Substitutions in a minibinder against a TonB C-terminal domain-containing protein

The target was a TonB C-terminal domain-containing protein from Bacteroidota.

Target sequence: MKMKVIIGSLLITLFFKGFSQNPASNINYEQTKKVEQKMPQFPGGNNAFYDYLDENVTLPEGFDKEKFLKEHKNQYVPISVGFTIDVDGSIIDAKVIDGEDELLDQKALEIVKNMPKWDPGYLNGKPIKVQYAIPVRFNII

Starting binder sequence: PEVLEETEYKGLPAYVFQEKEGIYVVFVLEKLEDGTFNIAFAAILDVDGKELFSAEEIREILKEYKKALKEYLKERGLKLN

The predicted pose of the binder on its target:
Amino acid sequence: MKMKVIIGSLLITLFFKGFSQNPASNINYEQTKKVEQKMPQFPGGNNAFYDYLDENVTLPEGFDKEKFLKEHKNQYVPISVGFTIDVDGSIIDAKVIDGEDELLDQKALEIVKNMPKWDPGYLNGKPIKVQYAIPVRFNII
Amino acid sequence: PEVLEETEYKGLPAYVFQEKEGIYVVFVLEKLEDGTFNIAFAAILDVDGKELFSAEEIREILKEYKKALKEYLKERGLKLN
Repeated sequence: MKMKVIIGSLLITLFFKGFSQNPASNINYEQTKKVEQKMPQFPGGNNAFYDYLDENVTLPEGFDKEKFLKEHKNQYVPISVGFTIDVDGSIIDAKVIDGEDELLDQKALEIVKNMPKWDPGYLNGKPIKVQYAIPVRFNII
Repeated sequence: PEVLEETEYKGLPAYVFQEKEGIYVVFVLEKLEDGTFNIAFAAILDVDGKELFSAEEIREILKEYKKALKEYLKERGLKLN
């Protein structure tokens, strides 16, 4: 049983696979449940989100790209930043998950911390926290 | 790990894994001009509001599931970068 993604939302069908695949747990079989979950949204939607990244993802001042390119040959450097969208849409707990360079890491962290408040995620009409990870991709060339 | 669901998010392909009961890992992909895919973002959904993961836990979870997604897509003739 599956639900389609609604405009601006992601719906996930809960499956019983874990229950049916774990007979030792004395399973009570449940019907497939519908869970209506709305993902958080950047204000203005995905286009505004990508515009925000395009406008802000720039090499930090003092970054020595010639030295960096001697050691790395990649045009794009992704810095993975994790963060939580709180129940009120605030960005909390922003941290670099997978970094590459101190200046790029700090810039990526600032870009995420400076995002405007999002519209929060919802589960069955109640606001929820959602943890995200995004790649902040710097163009080194 | 096994893809639980293929769906879409605002027209982008999305792939869902189950970490455990009530915890789902979602990858939303973007297609590049060369026909390959990048991860646009990942999210961890906690339908019961039970857990927040540390940055290190998120890193390890995403590493494991990204590898699985890469193999899933490769079997289908698609390339995740």

All structures and outcomes described here were predicted rather than measured, and real binding may differ.

The first design, Y9F, was predicted to bind more weakly than the starting binder, which remained the parent. In the binder's first strand, Phe9 lay against target Leu10 and Met39 just as Tyr9 had. However, binder Lys10 lost its hydrogen bond to target Gln41, and binder Asn38 and Ile39 lost their contacts with target Arg137. The tyrosine hydroxyl may have mattered indirectly.

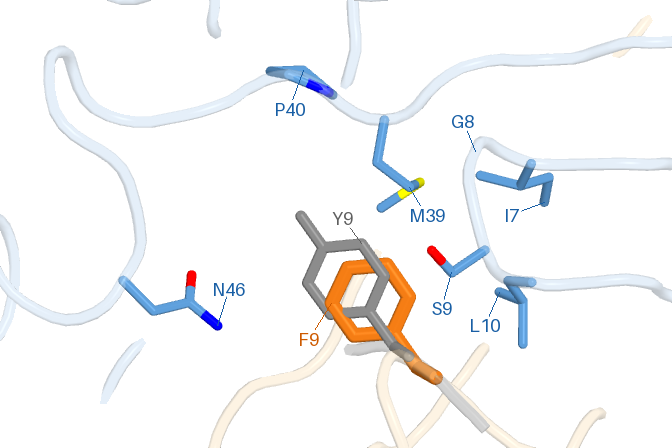
Y9F is shown with the old side chain in gray, the new in orange, and target residues including Leu10 and Met39 in blue. Dashes in these pictures mark polar contacts in a single prediction; the description keeps to bonds found in a majority of the models.

L62V was expected to give a stronger binder and became the new parent. Both leucine and the smaller valine, in the binder's first helix, only grazed target Ala133, so the local contacts did not explain the gain. Elsewhere, binder Lys10 gained packing and a hydrogen bond with target Asn46, while binder Ile58 stopped packing against target Ile97.

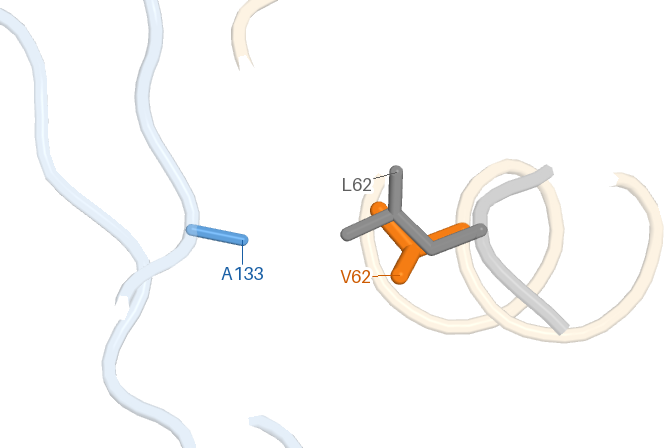
L62V is shown beside target Ala133.

With A55G, the design was predicted to bind far more weakly than its parent. Ala55, in the same helix, had rested against target Lys95, whereas glycine merely brushed target Ile97. Removing the methyl group probably cost both packing and helix stability, since glycine makes a backbone more flexible. A new contact between binder Glu5 and target Ile12 did not compensate.

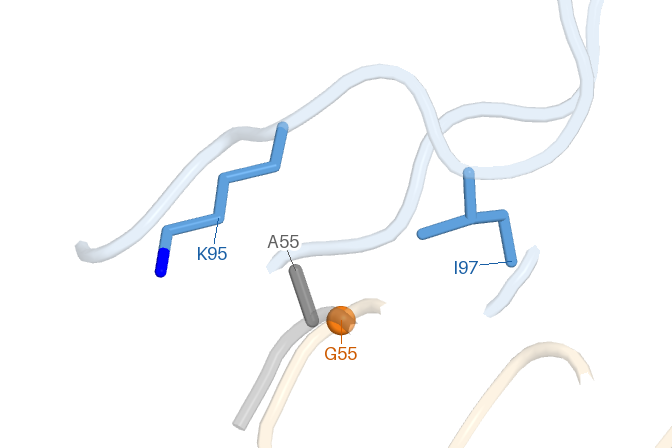
A55G is shown with target Lys95 and Ile97.

Y9N was expected to be a weaker binder. The tyrosine had covered target Ser9, Leu10 and Met39, and asparagine offered only a hydrogen bond to that serine. Binder Lys10 also lost its hydrogen bond to target Asn46. Although binder Glu5 and Thr7 gained packing, a small amide seemed a poor replacement for a broad ring on this largely nonpolar patch.

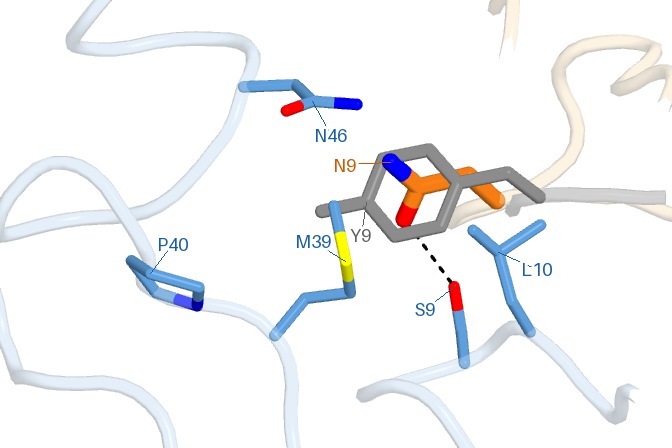
Y9N is shown near target Ser9, Leu10 and Met39.

L45M+F53V was predicted to bind much more weakly. In the binder's fourth strand, Met45 kept leucine's contacts with target Gln37 and Met39 and also reached target Ile7. Val53, in the following loop, preserved the backbone hydrogen bond to target Gln131. Yet the binder shifted on the target, and its Lys10 lost hold of target Asn46. Neither substitution could be blamed separately.

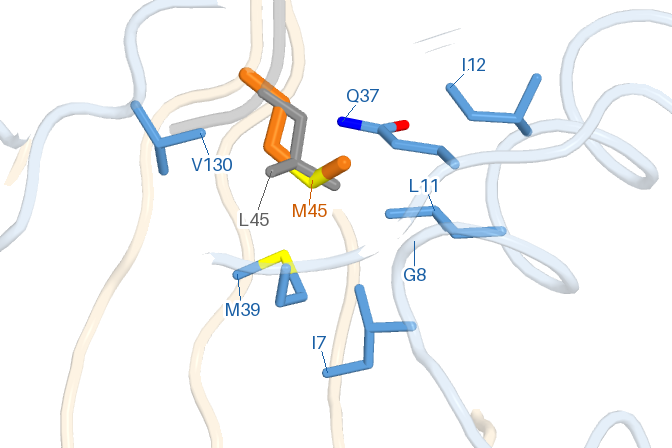
L45M is shown with target Ile7, Gln37 and Met39.

N38D left predicted binding about the same and was not kept. Asn38 of the binder's fourth strand had leaned on target Arg137, and aspartate turned that contact into a salt bridge. The attraction between the charges may have been offset by the cost of drawing them out of water.

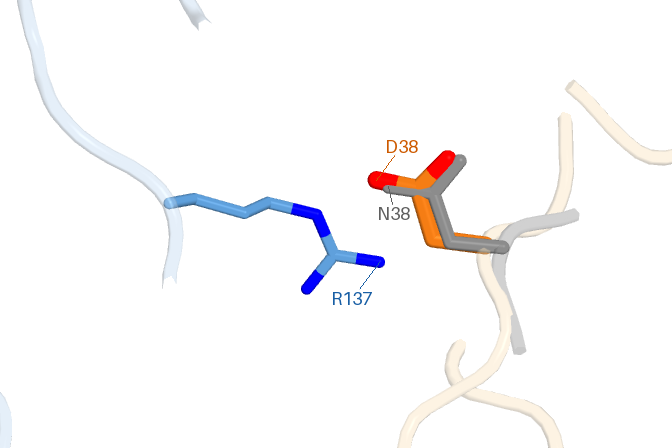
N38D is shown next to target Arg137.

The design Y9T+A55Y was expected to be a far weaker binder. In the parent, Tyr9 had contacted target Ser9, Leu10 and Met39, and Ala55 had met target Lys95. The new design could not be placed reliably on the target, so its contacts were unknown. Losing a ring at one site, adding bulk at the other, or both could have been responsible.

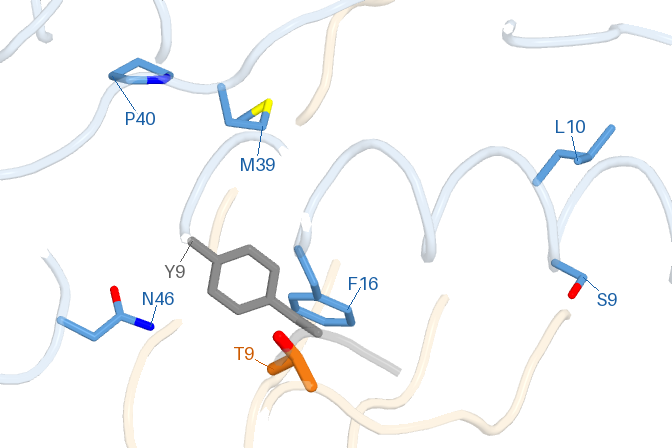
Y9T is shown with target Ser9, Leu10 and Met39.

Y24F was predicted to bind about as tightly as the parent, which was retained. Either ring, projecting from the binder's third strand, lay against target Leu14. This nonpolar contact apparently had no need of the hydroxyl, in contrast to the result of the same exchange at binder position 9.

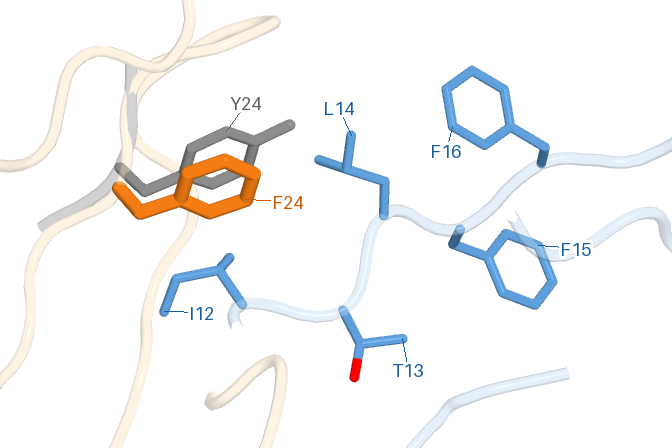
Y24F is shown alongside target Ile12 through Phe16.

For E5H+E8L, the prediction was weaker binding. These glutamates of the binder's first strand had made only glancing contacts, Glu5 with target Ile12 and Thr13, and Glu8 with target Leu10. His5 settled against target Thr13, but Leu8 found no lasting partner for its nonpolar side chain. The binder also moved, separating its Lys10 from target Asn46, which may have outweighed the histidine's contact.

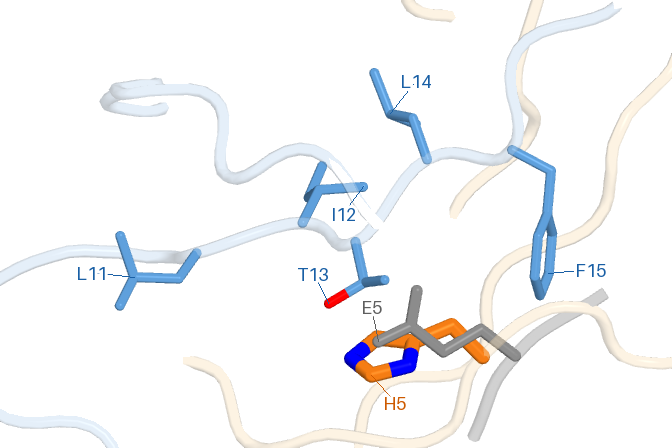
E5H is shown with target Ile12, Thr13 and their neighbors.

F41A was expected to make a much weaker binder. Phe41, in the binder's fourth strand, had packed against target Tyr132, while alanine only skimmed that residue and target Val5, Ala133 and Ile134. Binder Tyr9 gained a contact with target Gly8, but binder Lys10 lost its hydrogen bond to target Asn46. A methyl group was probably too small to fill the space left by the ring.

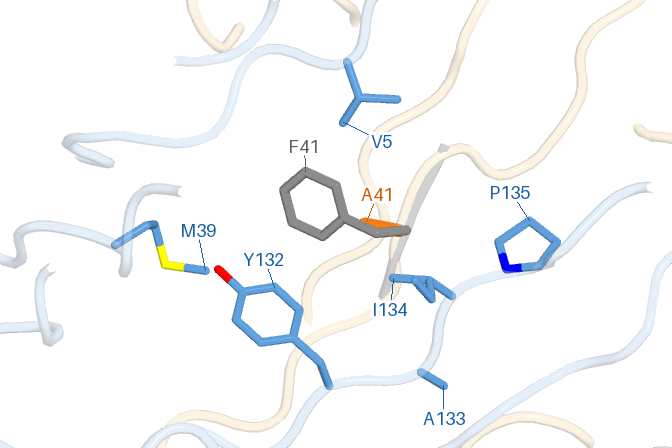
F41A is shown with target Val5, Tyr132, Ala133 and Ile134.

L45S was predicted to bind more weakly. Binder Leu45 had nestled against target Gln37 and Met39, and serine traded that packing for a hydrogen bond to the glutamine. Because water offers a hydroxyl similar bonds, the new interaction likely returned less than the nonpolar contact had provided.

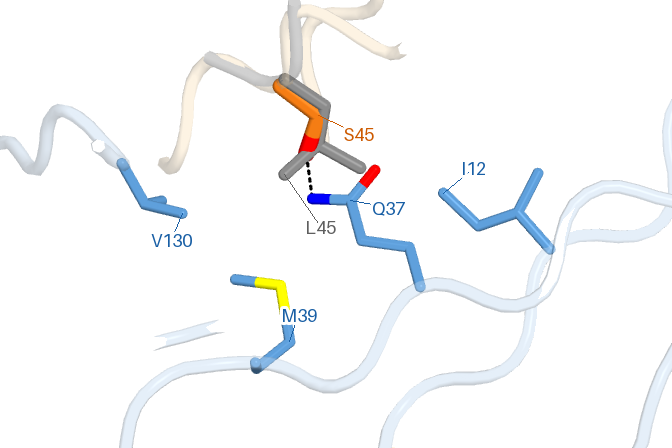
L45S is shown near target Gln37 and Met39.

V26I+A42V was predicted to bind more tightly, and both substitutions joined L62V in the parent. In the binder's third strand, Val26 had scarcely reached target Ile12, whereas the longer isoleucine packed against both target Leu10 and Ile12. In the fourth strand, Val42 kept alanine's backbone hydrogen bond with target Ala133, although binder Leu45 lost its contact with target Met39. Fuller hydrophobic packing and valine's preference for strands were both plausible contributors, but neither substitution was tested alone.

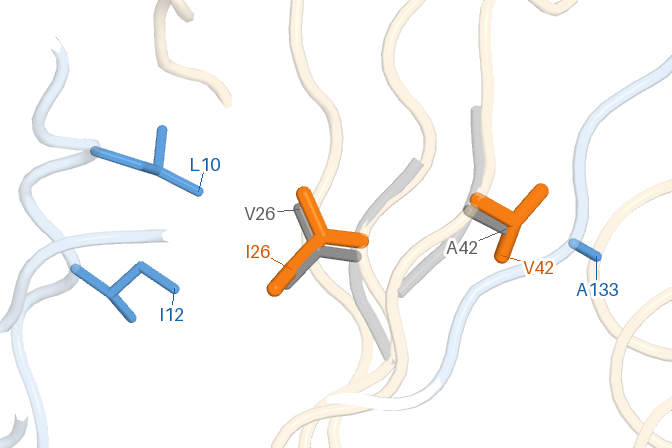
V26I+A42V is shown with target Leu10, Ile12 and Ala133.

A55Q made little difference to expected binding and was not carried forward. Glutamine kept alanine's contact with target Lys95, added one with target Gly82, and formed a hydrogen bond to the backbone of target Asp93. This helix position evidently had room for a longer side chain, though restraining a flexible one may have canceled the benefit.

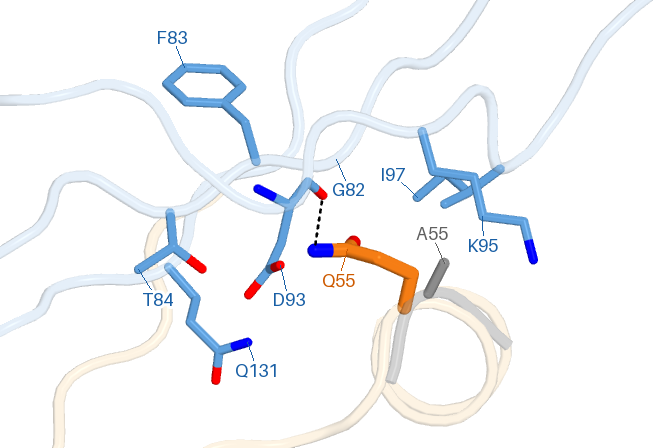
A55Q is shown with target Gly82, Asp93 and Lys95.

Y9E+A55N was expected to be a weaker binder. Binder Glu9 lay along target Gly8, Ser9 and Leu10 and hydrogen bonded to the serine's backbone, but lacked tyrosine's contact with target Met39. Binder Asn55 retained the contact with target Lys95 and added target Ile97. The hydrogen bond from binder Lys10 to target Gln41 disappeared. Earlier results made position 9 the likelier cause, though this pair could not establish that.

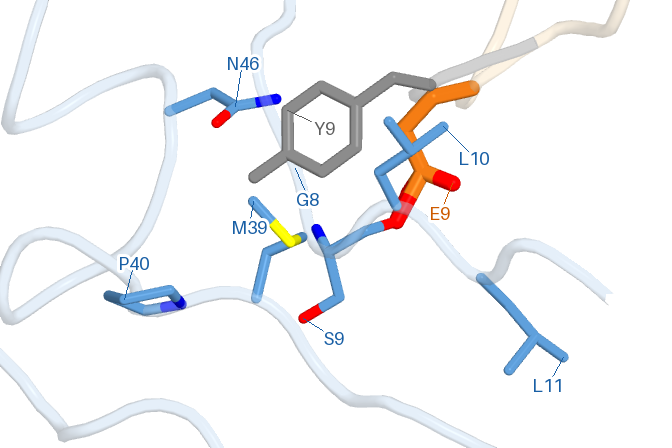
Y9E is shown with target Gly8, Ser9, Leu10 and Met39.

The A14F design was predicted to bind more weakly. Ala14, in the binder's second strand, had lightly touched target Leu10, and phenylalanine instead met target Ile7. Meanwhile binder Glu5, Tyr9 and Lys10 lost their respective interactions with target Thr13, Met39 and Gln41. The bulky ring seemed to gain its contact by disturbing those around it.

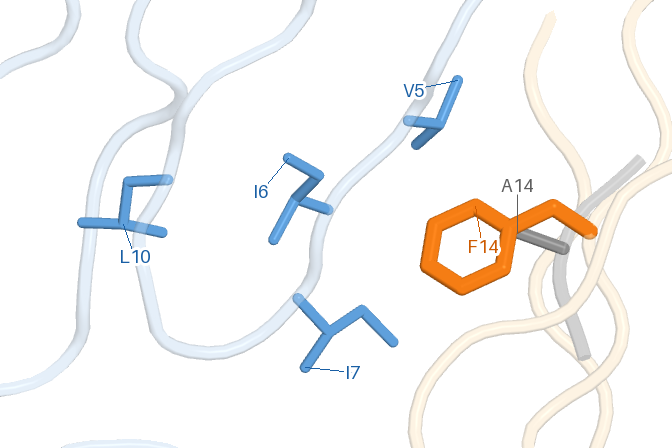
A14F is shown near target Ile7 and Leu10.

Far weaker binding was predicted for A40G. Ala40, in the binder's fourth strand, had only brushed target Tyr50 and Pro135, and glycine held no consistent contact. The binder changed position: its Ile58 moved from target Gln131 to Ile97, its Phe53 gained a backbone hydrogen bond to target Lys95, and its Glu5 lost the bond to target Thr13. Glycine may have loosened the strand that paired with the target.

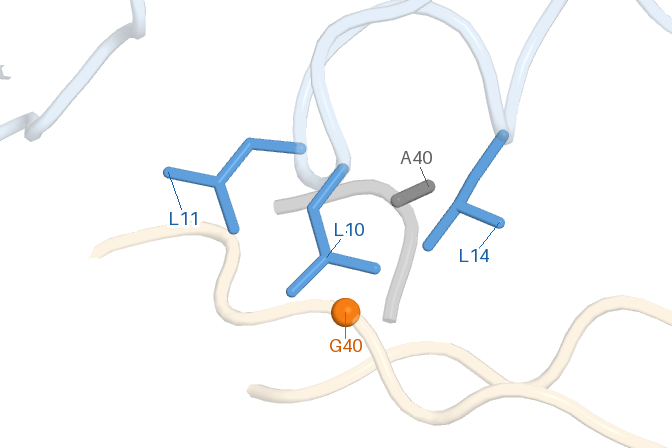
A40G is shown with target Leu10, Leu11 and Leu14, with the old binder laid onto the new pose.

L12M+V47E was expected to bind about as well as the parent, which stayed in place. In the binder's second strand, Met12 exchanged leucine's faint contact with target Tyr50 for one with target Asn46. Binder loop residue Val47 had packed against target Leu14 and Leu123, whereas glutamate only grazed target Lys33, Val35 and Leu123. Binder Ile26 also lost its packing with target Ile12. The contacts did not explain why these losses were tolerated.

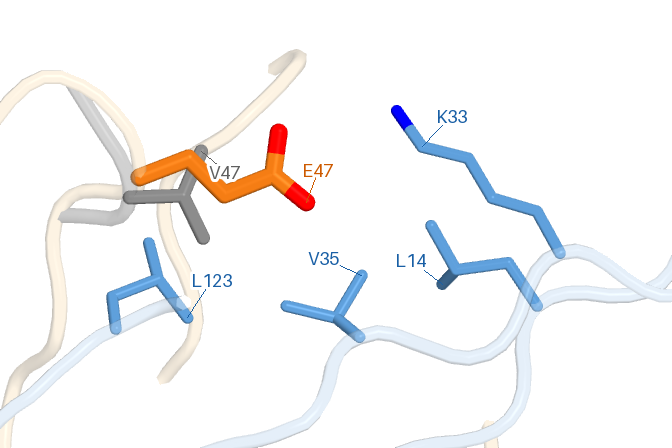
V47E is shown with target Leu14, Lys33, Val35 and Leu123.

With F53Y+I58V, predicted binding was essentially unchanged, and the pair was not adopted. Binder Tyr53 kept the hydrogen bond to target Gln131, as suited an interaction made through the backbone. In the helix, Ile58 had packed against that glutamine, while the shorter valine only skimmed it and target Ile97 and Ala133. Binder Glu5 also lost its bond to target Thr13, with no evident net cost.

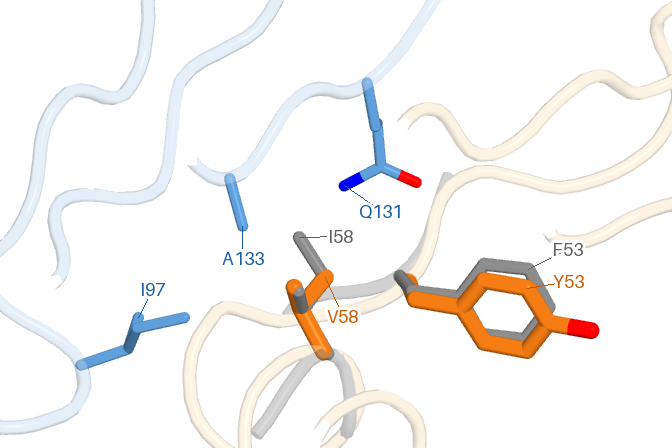
F53Y+I58V is shown with target Ile97, Gln131 and Ala133.

F41I+L52Y was expected to be neither a stronger nor a weaker binder and did not replace the parent. Binder Ile41 maintained the packing with target Tyr132 and added target Ile134, suggesting that a large aliphatic group could stand in for the ring. In the binder's loop, Leu52 had contacted target Lys129 and Gln131. Tyrosine kept the latter and gained packing and hydrogen bonds with target Thr84 and Asp93, while binder Lys10 gained packing with target Gln41. Opposing effects of the two substitutions could not be excluded.

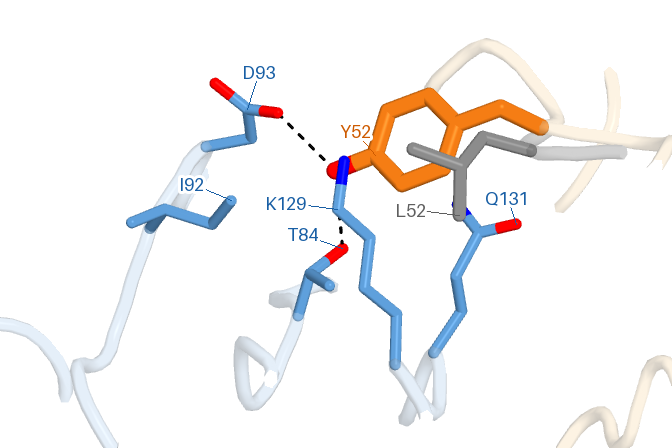
L52Y is shown with target Thr84, Asp93, Lys129 and Gln131.

The best design overall carried V26I+A42V+L62V and was predicted to bind far more tightly than the starting binder.

Final binder sequence: PEVLEETEYKGLPAYVFQEKEGIYVIFVLEKLEDGTFNIAFVAILDVDGKELFSAEEIREIVKEYKKALKEYLKERGLKLN

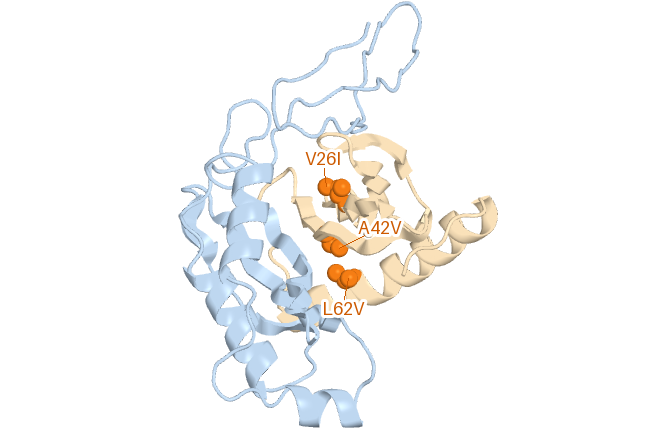
The final complex is shown with the target in pale blue, the binder in pale orange and the substituted side chains as orange spheres.

Taken together, the predictions favored a binder whose fourth strand paired with the target backbone, joining binder Val42 and Ile44 to target Ala133 and Gln131 in a confidently modelled interface. Along that strand, they favored a large hydrophobic side chain at position 41 against target Tyr132, alanine over glycine at 40, and leucine over serine at 45. The target's nonpolar Leu10, Ile12 and Leu14 were well served by binder Tyr9, Ile26 and an aromatic ring at 24, with binder Lys10 reaching target Gln41 and Asn46 nearby. In the binder's helix, valine was preferred to leucine at 62, and either alanine or glutamine at 55 suited target Lys95.

The changes to avoid, by these predictions, were glycine at binder position 40 or 55, alanine at 41, a bulky ring at 14, and replacement of Tyr9, even by phenylalanine. New hydrogen bonds or a salt bridge at the substituted positions brought no predicted gain. The designs expected to bind more tightly came from modest changes in the size of nonpolar side chains that left the strand pairing intact.